# A nanobody against a putative Bacteroidota endonuclease

The nanobody covers a surface of strands, flanking helices and loops on its target, a putative endonuclease from Bacteroidota. Aromatic and aliphatic side chains lie there among polar and charged ones. Every structure and binding outcome here is computed rather than measured.

Target sequence: MKTLGTHNYYVYILTNKTKTVLYTGVNNDLKNRLYWHKNPEAVEKSFTSRYKCFYLIYFEHFGDIETAINREKQIKGWTRQKKENLIKEFNPDWKFLNEEIE

Starting binder: QVQLQESGGGLVQAGGSLRLSCAASGRTARIISMGWYRQAPGKEREFVATITFGGYPEYADSVKGRFTISRDNAKNTVYLQMNSLKPEDTAVYYCAAEQPLRFVVPGLTIEEYTYWGQGTQVTVSS

A model of the two together, with the target as the first chain:
Amino acid sequence: MKTLGTHNYYVYILTNKTKTVLYTGVNNDLKNRLYWHKNPEAVEKSFTSRYKCFYLIYFEHFGDIETAINREKQIKGWTRQKKENLIKEFNPDWKFLNEEIE
Amino acid sequence: QVQLQESGGGLVQAGGSLRLSCAASGRTARIISMGWYRQAPGKEREFVATITFGGYPEYADSVKGRFTISRDNAKNTVYLQMNSLKPEDTAVYYCAAEQPLRFVVPGLTIEEYTYWGQGTQVTVSS
Repeated sequence: MKTLGTHNYYVYILTNKTKTVLYTGVNNDLKNRLYWHKNPEAVEKSFTSRYKCFYLIYFEHFGDIETAINREKQIKGWTRQKKENLIKEFNPDWKFLNEEIE
Repeated sequence: QVQLQESGGGLVQAGGSLRLSCAASGRTARIISMGWYRQAPGKEREFVATITFGGYPEYADSVKGRFTISRDNAKNTVYLQMNSLKPEDTAVYYCAAEQPLRFVVPGLTIEEYTYWGQGTQVTVSS
């Protein structure tokens, strides 16, 4: 839900094309993060650029930054299997959400 | 689309408890958040609690420690356990569900639609 006058924070999981690397992040503008990752001159030295993690497979929406940061830390501490279990429940085909047609 | 059906409202004395339920039906795939908002007469609708698909809750300060939100993804149902109720909690409680509609590229924008239930009255008497 987008609300007027409040910040939109997203905790997200990205993967590479072969779905072998997972990256967990948080930001207040998912649009800017994914745009920067796809712009080669801006993203050459980031983790997601180095490992080609350009594909969104899971996200959560928060209105509060501290809640979002705490959730990101929690997910980063999970085993890969636990992250995969969550992804499988939400997005069982591991579709790249930033490439899906509306 | 998505239809939301609330239940569990009613009249309760201060200090008492109620449990609200809300079941989603229809095209429920990829509902990312479910939650509760409330509206007292003459006031704006206000946030109460939400819970992510992965089970992570967020609460308004006014209900922290008294209300607990949970969800059952297999049943597409969200619950609000309301304890230590106060007269100030009197309101119509609305279930809400967020579903992503589209991702706009380049610069990825996530557009979400919010579905609302019809509301259930909670009245807390002194």

Numbering is sequential along each chain and follows no antibody scheme. All substitutions are in the binder. Each variant is built on the running best, initially the starting binder, and is carried forward only if it ranks higher.

## CDR3 on the strands, CDR2 beside the helices

Would the I110V variant bind more weakly than the starting binder, or more strongly? Probably neither; the predictions are roughly equal. Both side chains rest against target Y10 and F59, so isoleucine's extra carbon seems dispensable at this CDR3 position. I110 stays.

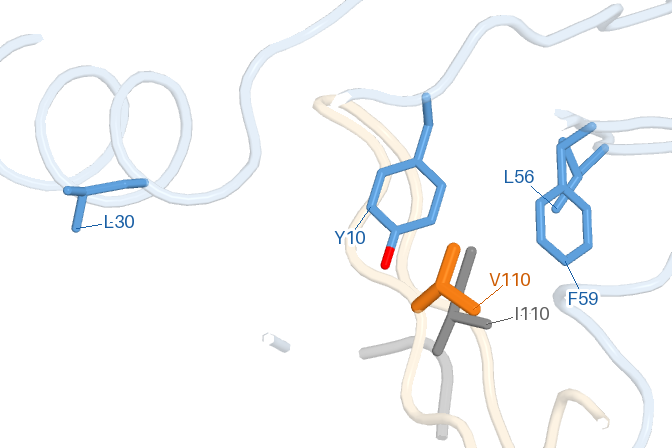
I110V, with the old side chain gray, the new one orange, and target Y10, L56 and F59 blue. Each close-up shows one of several predicted models, with close polar atoms joined by dashes; the text follows the consensus of the predictions, so the two can differ.

Would the nanobody bind better or worse after T52N and F103W? Worse, the prediction suggests. In CDR2, T52 hydrogen-bonds to target E60 and lies against F62, while F103 in CDR3 meets target L56, F59, L97 and N98. The variant cannot be placed reliably, and neither substitution can be singled out.

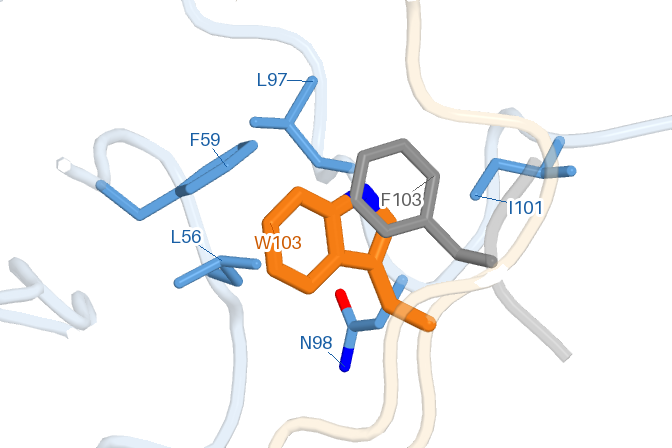
F103W beside target L56, F59, L97, N98 and I101.

Does the variant with G55R and F103I outperform the running best? Yes, it is predicted to, and both substitutions carry forward. In CDR2, G55 has no stable partner, whereas arginine forms a salt bridge with target E89. I103 keeps the phenylalanine's largely hydrophobic neighbours and adds target I101, which binder P100 now touches too. Either substitution could supply the gain.

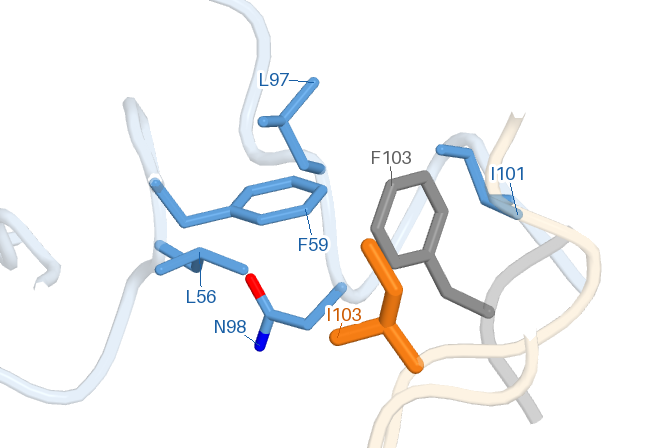
F103I among target L56, F59, L97, N98 and I101.

Would P57Y with Y113V weaken binding or strengthen it? Weaken it greatly, by prediction. P57 in CDR2 only grazes target T67, as Y113 in CDR3 does target M1. Such light contacts do not explain why the variant lacks a dependable pose, though proline may help shape its loop.

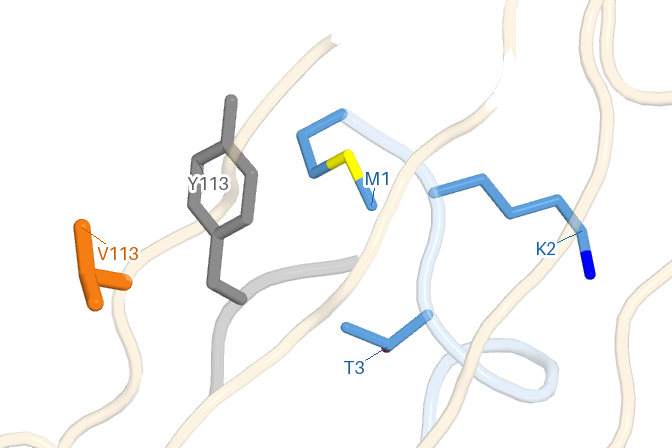
Y113V near target M1, K2 and T3.

Is binding better or worse after T52D and Y56M? Far worse, as modelled, with no trustworthy pose. Aspartate would bring a negative charge beside target E60, while methionine removes the CDR2 ring lying across target F62, T67, R71 and Q74. Both are plausible costs.

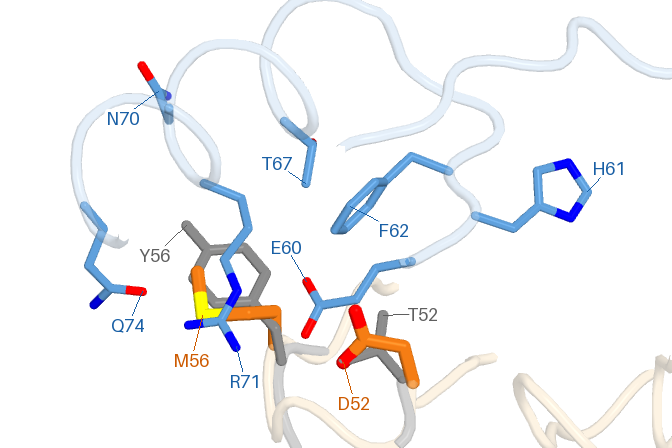
T52D and Y56M laid onto the earlier design's pose, by target E60, F62, T67, R71 and Q74.

Is it correct that F53W improves on the running best? No, it is predicted to underperform. Either ring at this CDR2 position contacts target E89 and F90, but binder R30 loses its packing with target L97, and binder I103 with target F59. The larger ring may nudge other loops out of place.

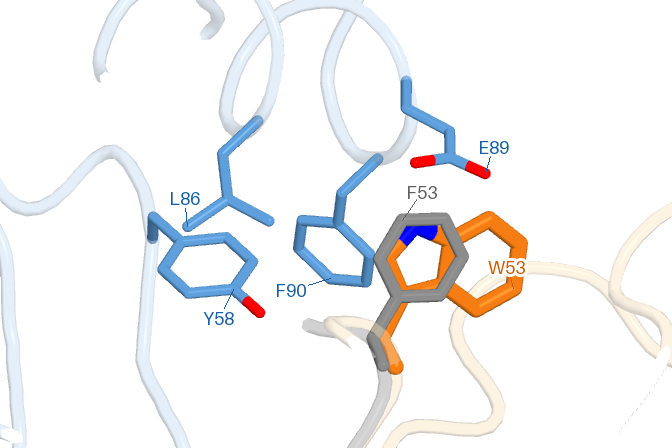
F53W beside target Y58, L86, E89 and F90.

## The ends of CDR3 and the CDR2 turn

Would the Y115L variant bind more weakly or more strongly? More weakly, in the prediction. Neither side chain at this end of CDR3 steadily touches the target, yet binder R30 loses packing with target L97, and binder P100 with target I101. The effect looks indirect, perhaps through support of the loop.

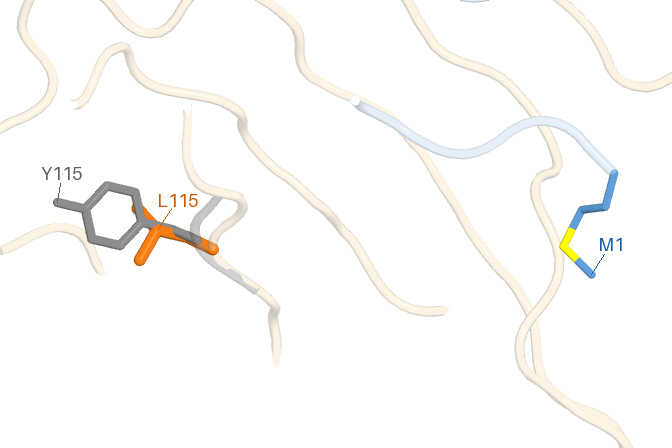
Y115L with target M1.

Would the nanobody fare better or worse with G54W and Y113L? Far worse, by prediction, and its placement becomes uncertain. The backbone of G54 in CDR2 hydrogen-bonds to target Y58, a close approach that may leave no room for tryptophan. Y113 merely brushes target M1, but its replacement could also contribute.

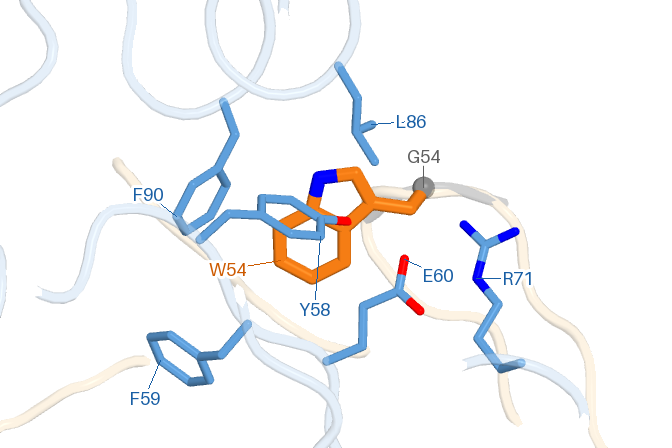
G54W laid onto the earlier design's pose, among target Y58, F59, E60, R71 and F90.

Does the variant with P100R and Y113R beat the running best? No, it is expected to fall far short, and no convincing complex emerges. P100 in CDR3 sits against target F59 and I101, a nonpolar patch probably ill suited to a long, charged side chain. Y113, which skims target M1, changes too, so the cause stays unresolved.

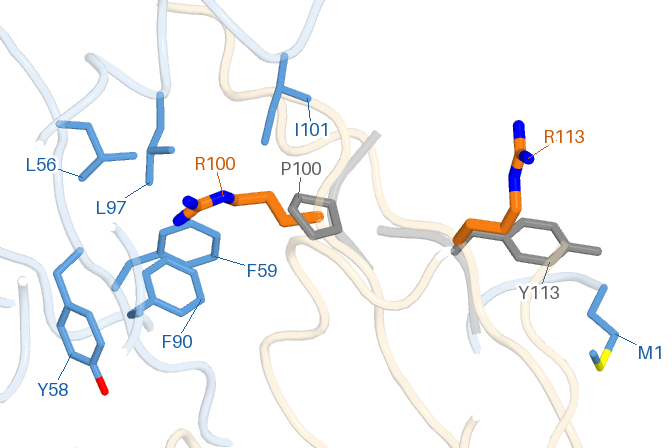
P100R and Y113R laid onto the earlier design's pose, with target M1, F59, L97 and I101.

## Around the target's acidic side chains

Would E58N make binding weaker or stronger? Stronger, the prediction says, and this becomes the running best. In CDR2, E58 hydrogen-bonds to the backbone of target G63 and D64 but sits near D64's negative charge. Asparagine gives up those bonds and only grazes target T67. Relief of repulsion may outweigh the loss, at least in this design.

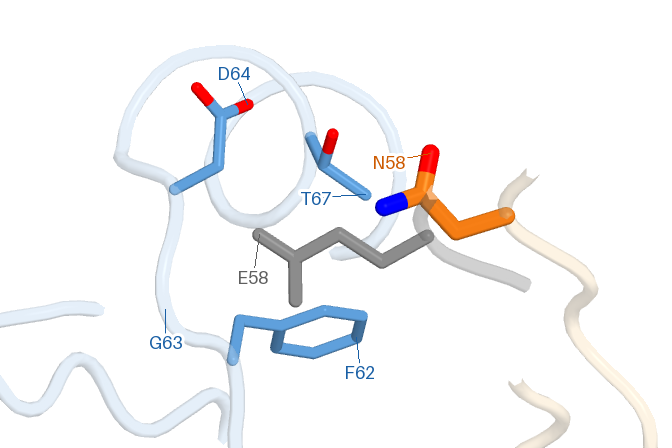
E58N near target F62, G63, D64 and T67.

Is binding better or worse after R102F? Worse, as computed. R102 in CDR3 lightly touches target I101, and phenylalanine finds no lasting partner. The contacts explain little, though a positive charge may suit the target's acidic tail.

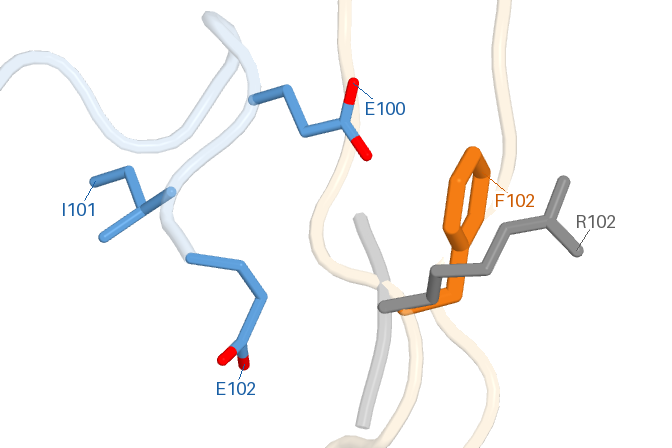
R102F beside target E100, I101 and E102.

Is it fair to say T52E outperforms the running best? No, its predicted binding is far poorer, with no reliable pose. This substitution alone removes the hydroxyl that hydrogen-bonds to target E60. A longer, negative side chain would probably repel that glutamate and crowd target F62.

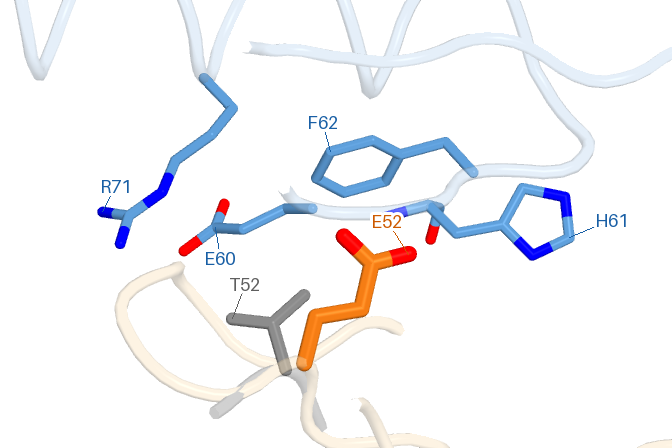
T52E laid onto the earlier design's pose, by target E60, H61, F62 and R71.

Would the R55L variant bind more weakly or more strongly? More weakly, as modelled. Leucine loses the salt bridge to target E89 and makes no stable contact in its place. Binder framework residue N73 also loses its hydrogen bond to E89, so the arginine appears to support a small polar network.

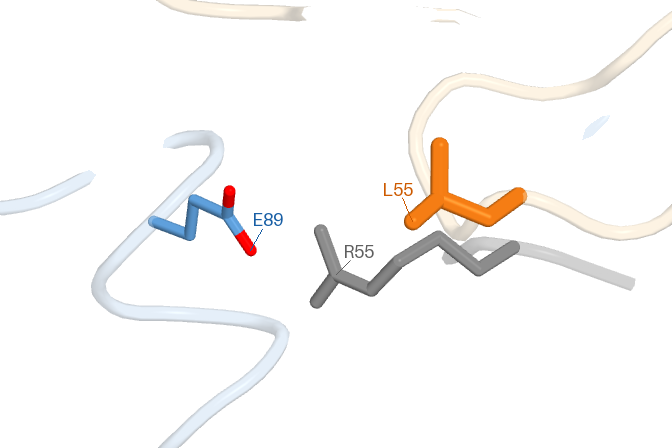
R55L with target E89.

Would the nanobody bind better or worse after T52R and E98W? Far worse, by prediction, with no credible pose. T52 hydrogen-bonds to target E60, and E98 in CDR3 to target H61. Although arginine complements E60's charge, either bulky replacement may be too large to fit.

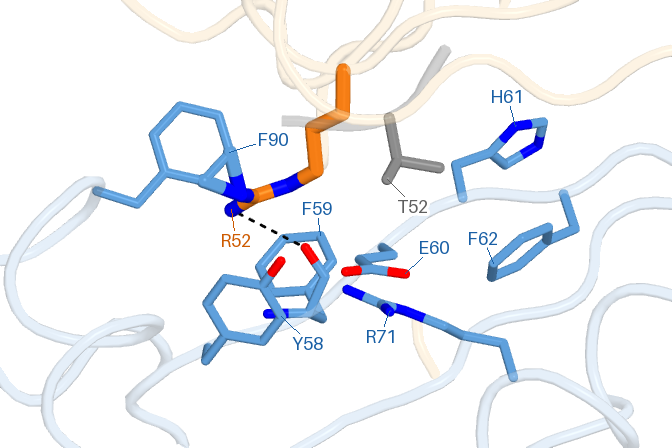
T52R among target Y58, E60, H61, F62 and R71.

## The aromatic strand surface and its rim

Does the variant with F53N and E112L outperform the running best? Yes, it is predicted to, and both substitutions carry forward. N53 gives up the ring's contact with target E89, keeps F90, and hydrogen-bonds to target Y58 and the backbone of F59. In CDR3, L112 trades a hydrogen bond to target Y10 for packing against Y10 and H61, whose rings plausibly suit a nonpolar neighbour.

Elsewhere, binder R30 gains a hydrogen bond to the backbone of target F90 and binder V105 meets target L56, while binder Y56 leaves target Q74. The credit cannot be divided between the substitutions.

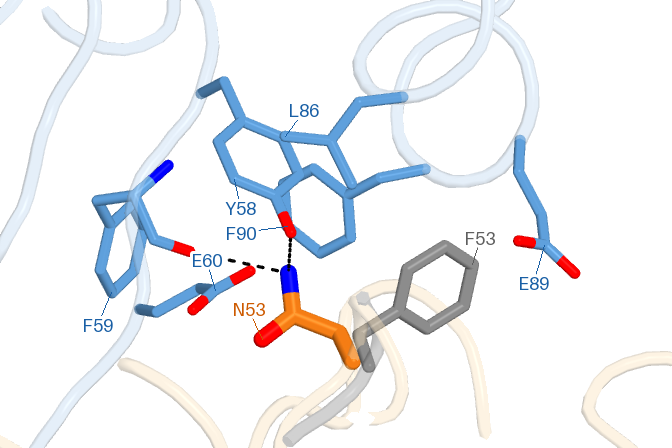
F53N beside target Y58, F59, E89 and F90.

Would N58E weaken binding or strengthen it? Probably neither; the predictions are similar, and N58 stays. Glutamate sits more firmly against target T67 but again approaches the charge of D64. These effects may cancel, so asparagine's earlier advantage seems to depend on the surrounding design.

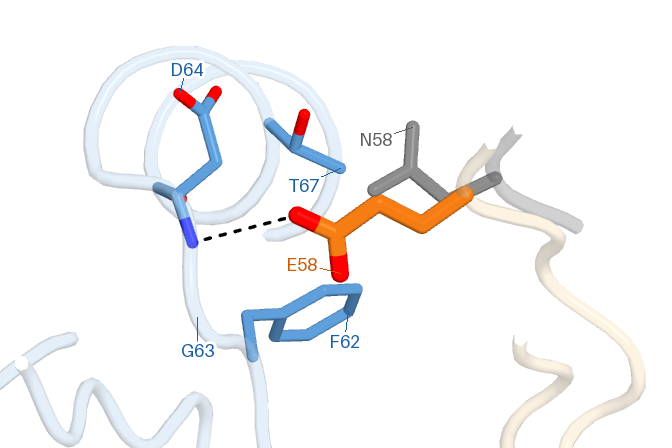
N58E near target F62, G63, D64 and T67.

Is binding better or worse after R55N and I110V? Worse, according to the prediction. N55 loses the salt bridge to target E89, and binder R30 loses packing with target F90 and L97. V110 keeps target Y10 and F59 and adds a backbone hydrogen bond to Y10, but this and other new contacts do not compensate. Since I110V alone is neutral in the starting binder, R55N is the likelier cause.

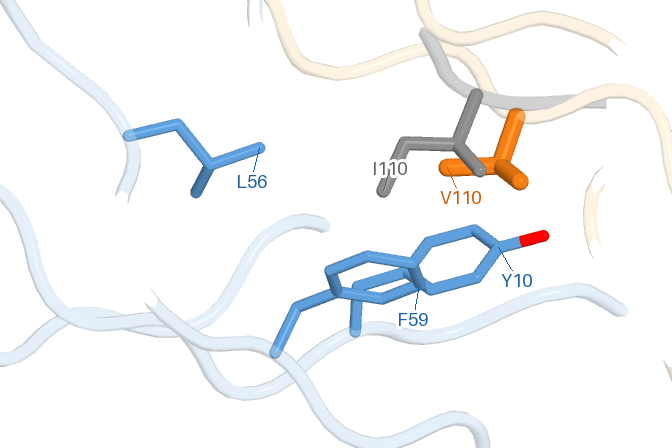
I110V beside target Y10, L56 and F59.

Is it correct that L108S with L112E improves on the running best? No, it is expected to do far worse, and its pose is unresolved. In CDR3, L108 lies against target Y10, Y12 and N27, and binder L112 against target Y10 and H61. Polar replacements probably strip hydrophobic cover from these rings, though their separate costs are unknown.

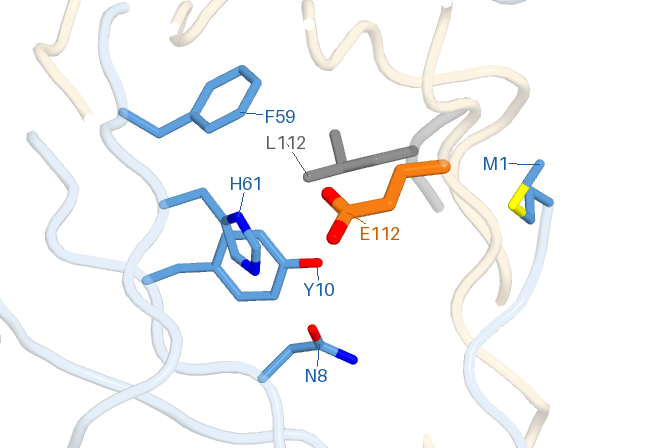
L112E laid onto the earlier design's pose, near target Y10, F59 and H61.

Would the variant with R55G and I110P bind more weakly or more strongly? Far more weakly, as computed, with no dependable placement. Glycine cannot bridge to target E89, and proline may distort CDR3 where it meets target Y10 and F59. Other replacements of R55 cost less, which suggests that proline adds to the damage.

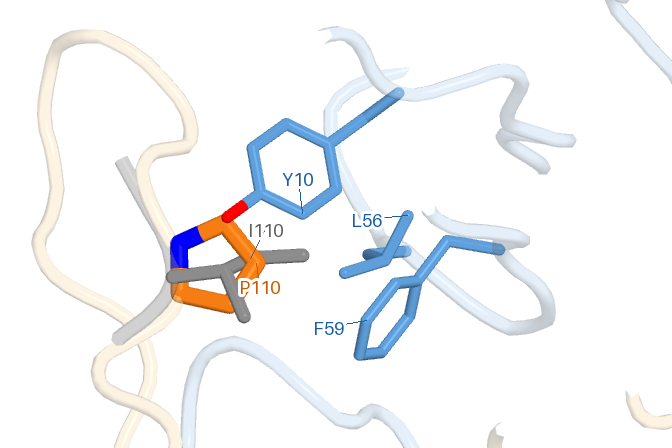
I110P beside target Y10, L56 and F59.

## The whole interface

The best design overall carries F53N, G55R, E58N, F103I and E112L. It is predicted to bind far better than the starting binder, with a confidently modelled interface.

Final binder: QVQLQESGGGLVQAGGSLRLSCAASGRTARIISMGWYRQAPGKEREFVATITNGRYPNYADSVKGRFTISRDNAKNTVYLQMNSLKPEDTAVYYCAAEQPLRIVVPGLTIELYTYWGQGTQVTVSS

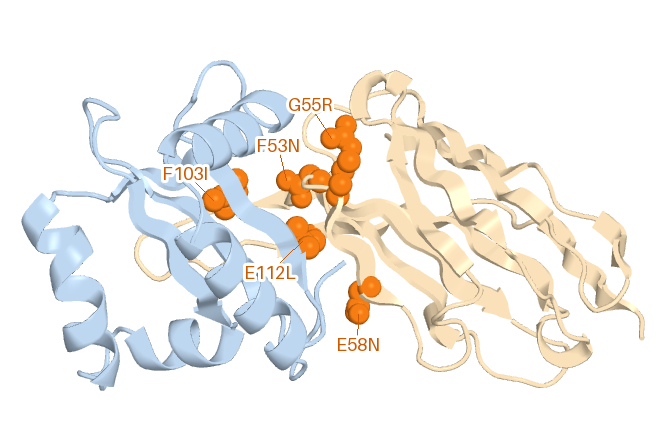
The final complex, with the target pale blue, the binder pale orange and side chains that differ from the start as orange spheres.

The predictions favor nonpolar CDR3 side chains over the target's strands: binder L108, I110 and L112 around target Y10, binder P100 on target F59, and binder I103 nearby on target L97. Valine also serves at position 110. In CDR1, which these variants leave unchanged, I32 meets target F59 and F90, and R30 pairs with target E100.

In CDR2, they favor compact polar residues at 52 and 53 for hydrogen bonds with target Y58 to E60, glycine at 54, arginine at 55 facing target E89, and tyrosine at 56 across target F62 and R71. Neutral asparagine at 58 matches or beats glutamate. Several of these preferences rest on paired substitutions.

Single substitutions argue against glutamate at binder position 52, tryptophan at 53, leucine at 55 or 115, and phenylalanine at 102. Paired ones add caution about bulk at 54 or 98, replacing P57, P100 or Y113, proline at 110, and polar side chains at both 108 and 112.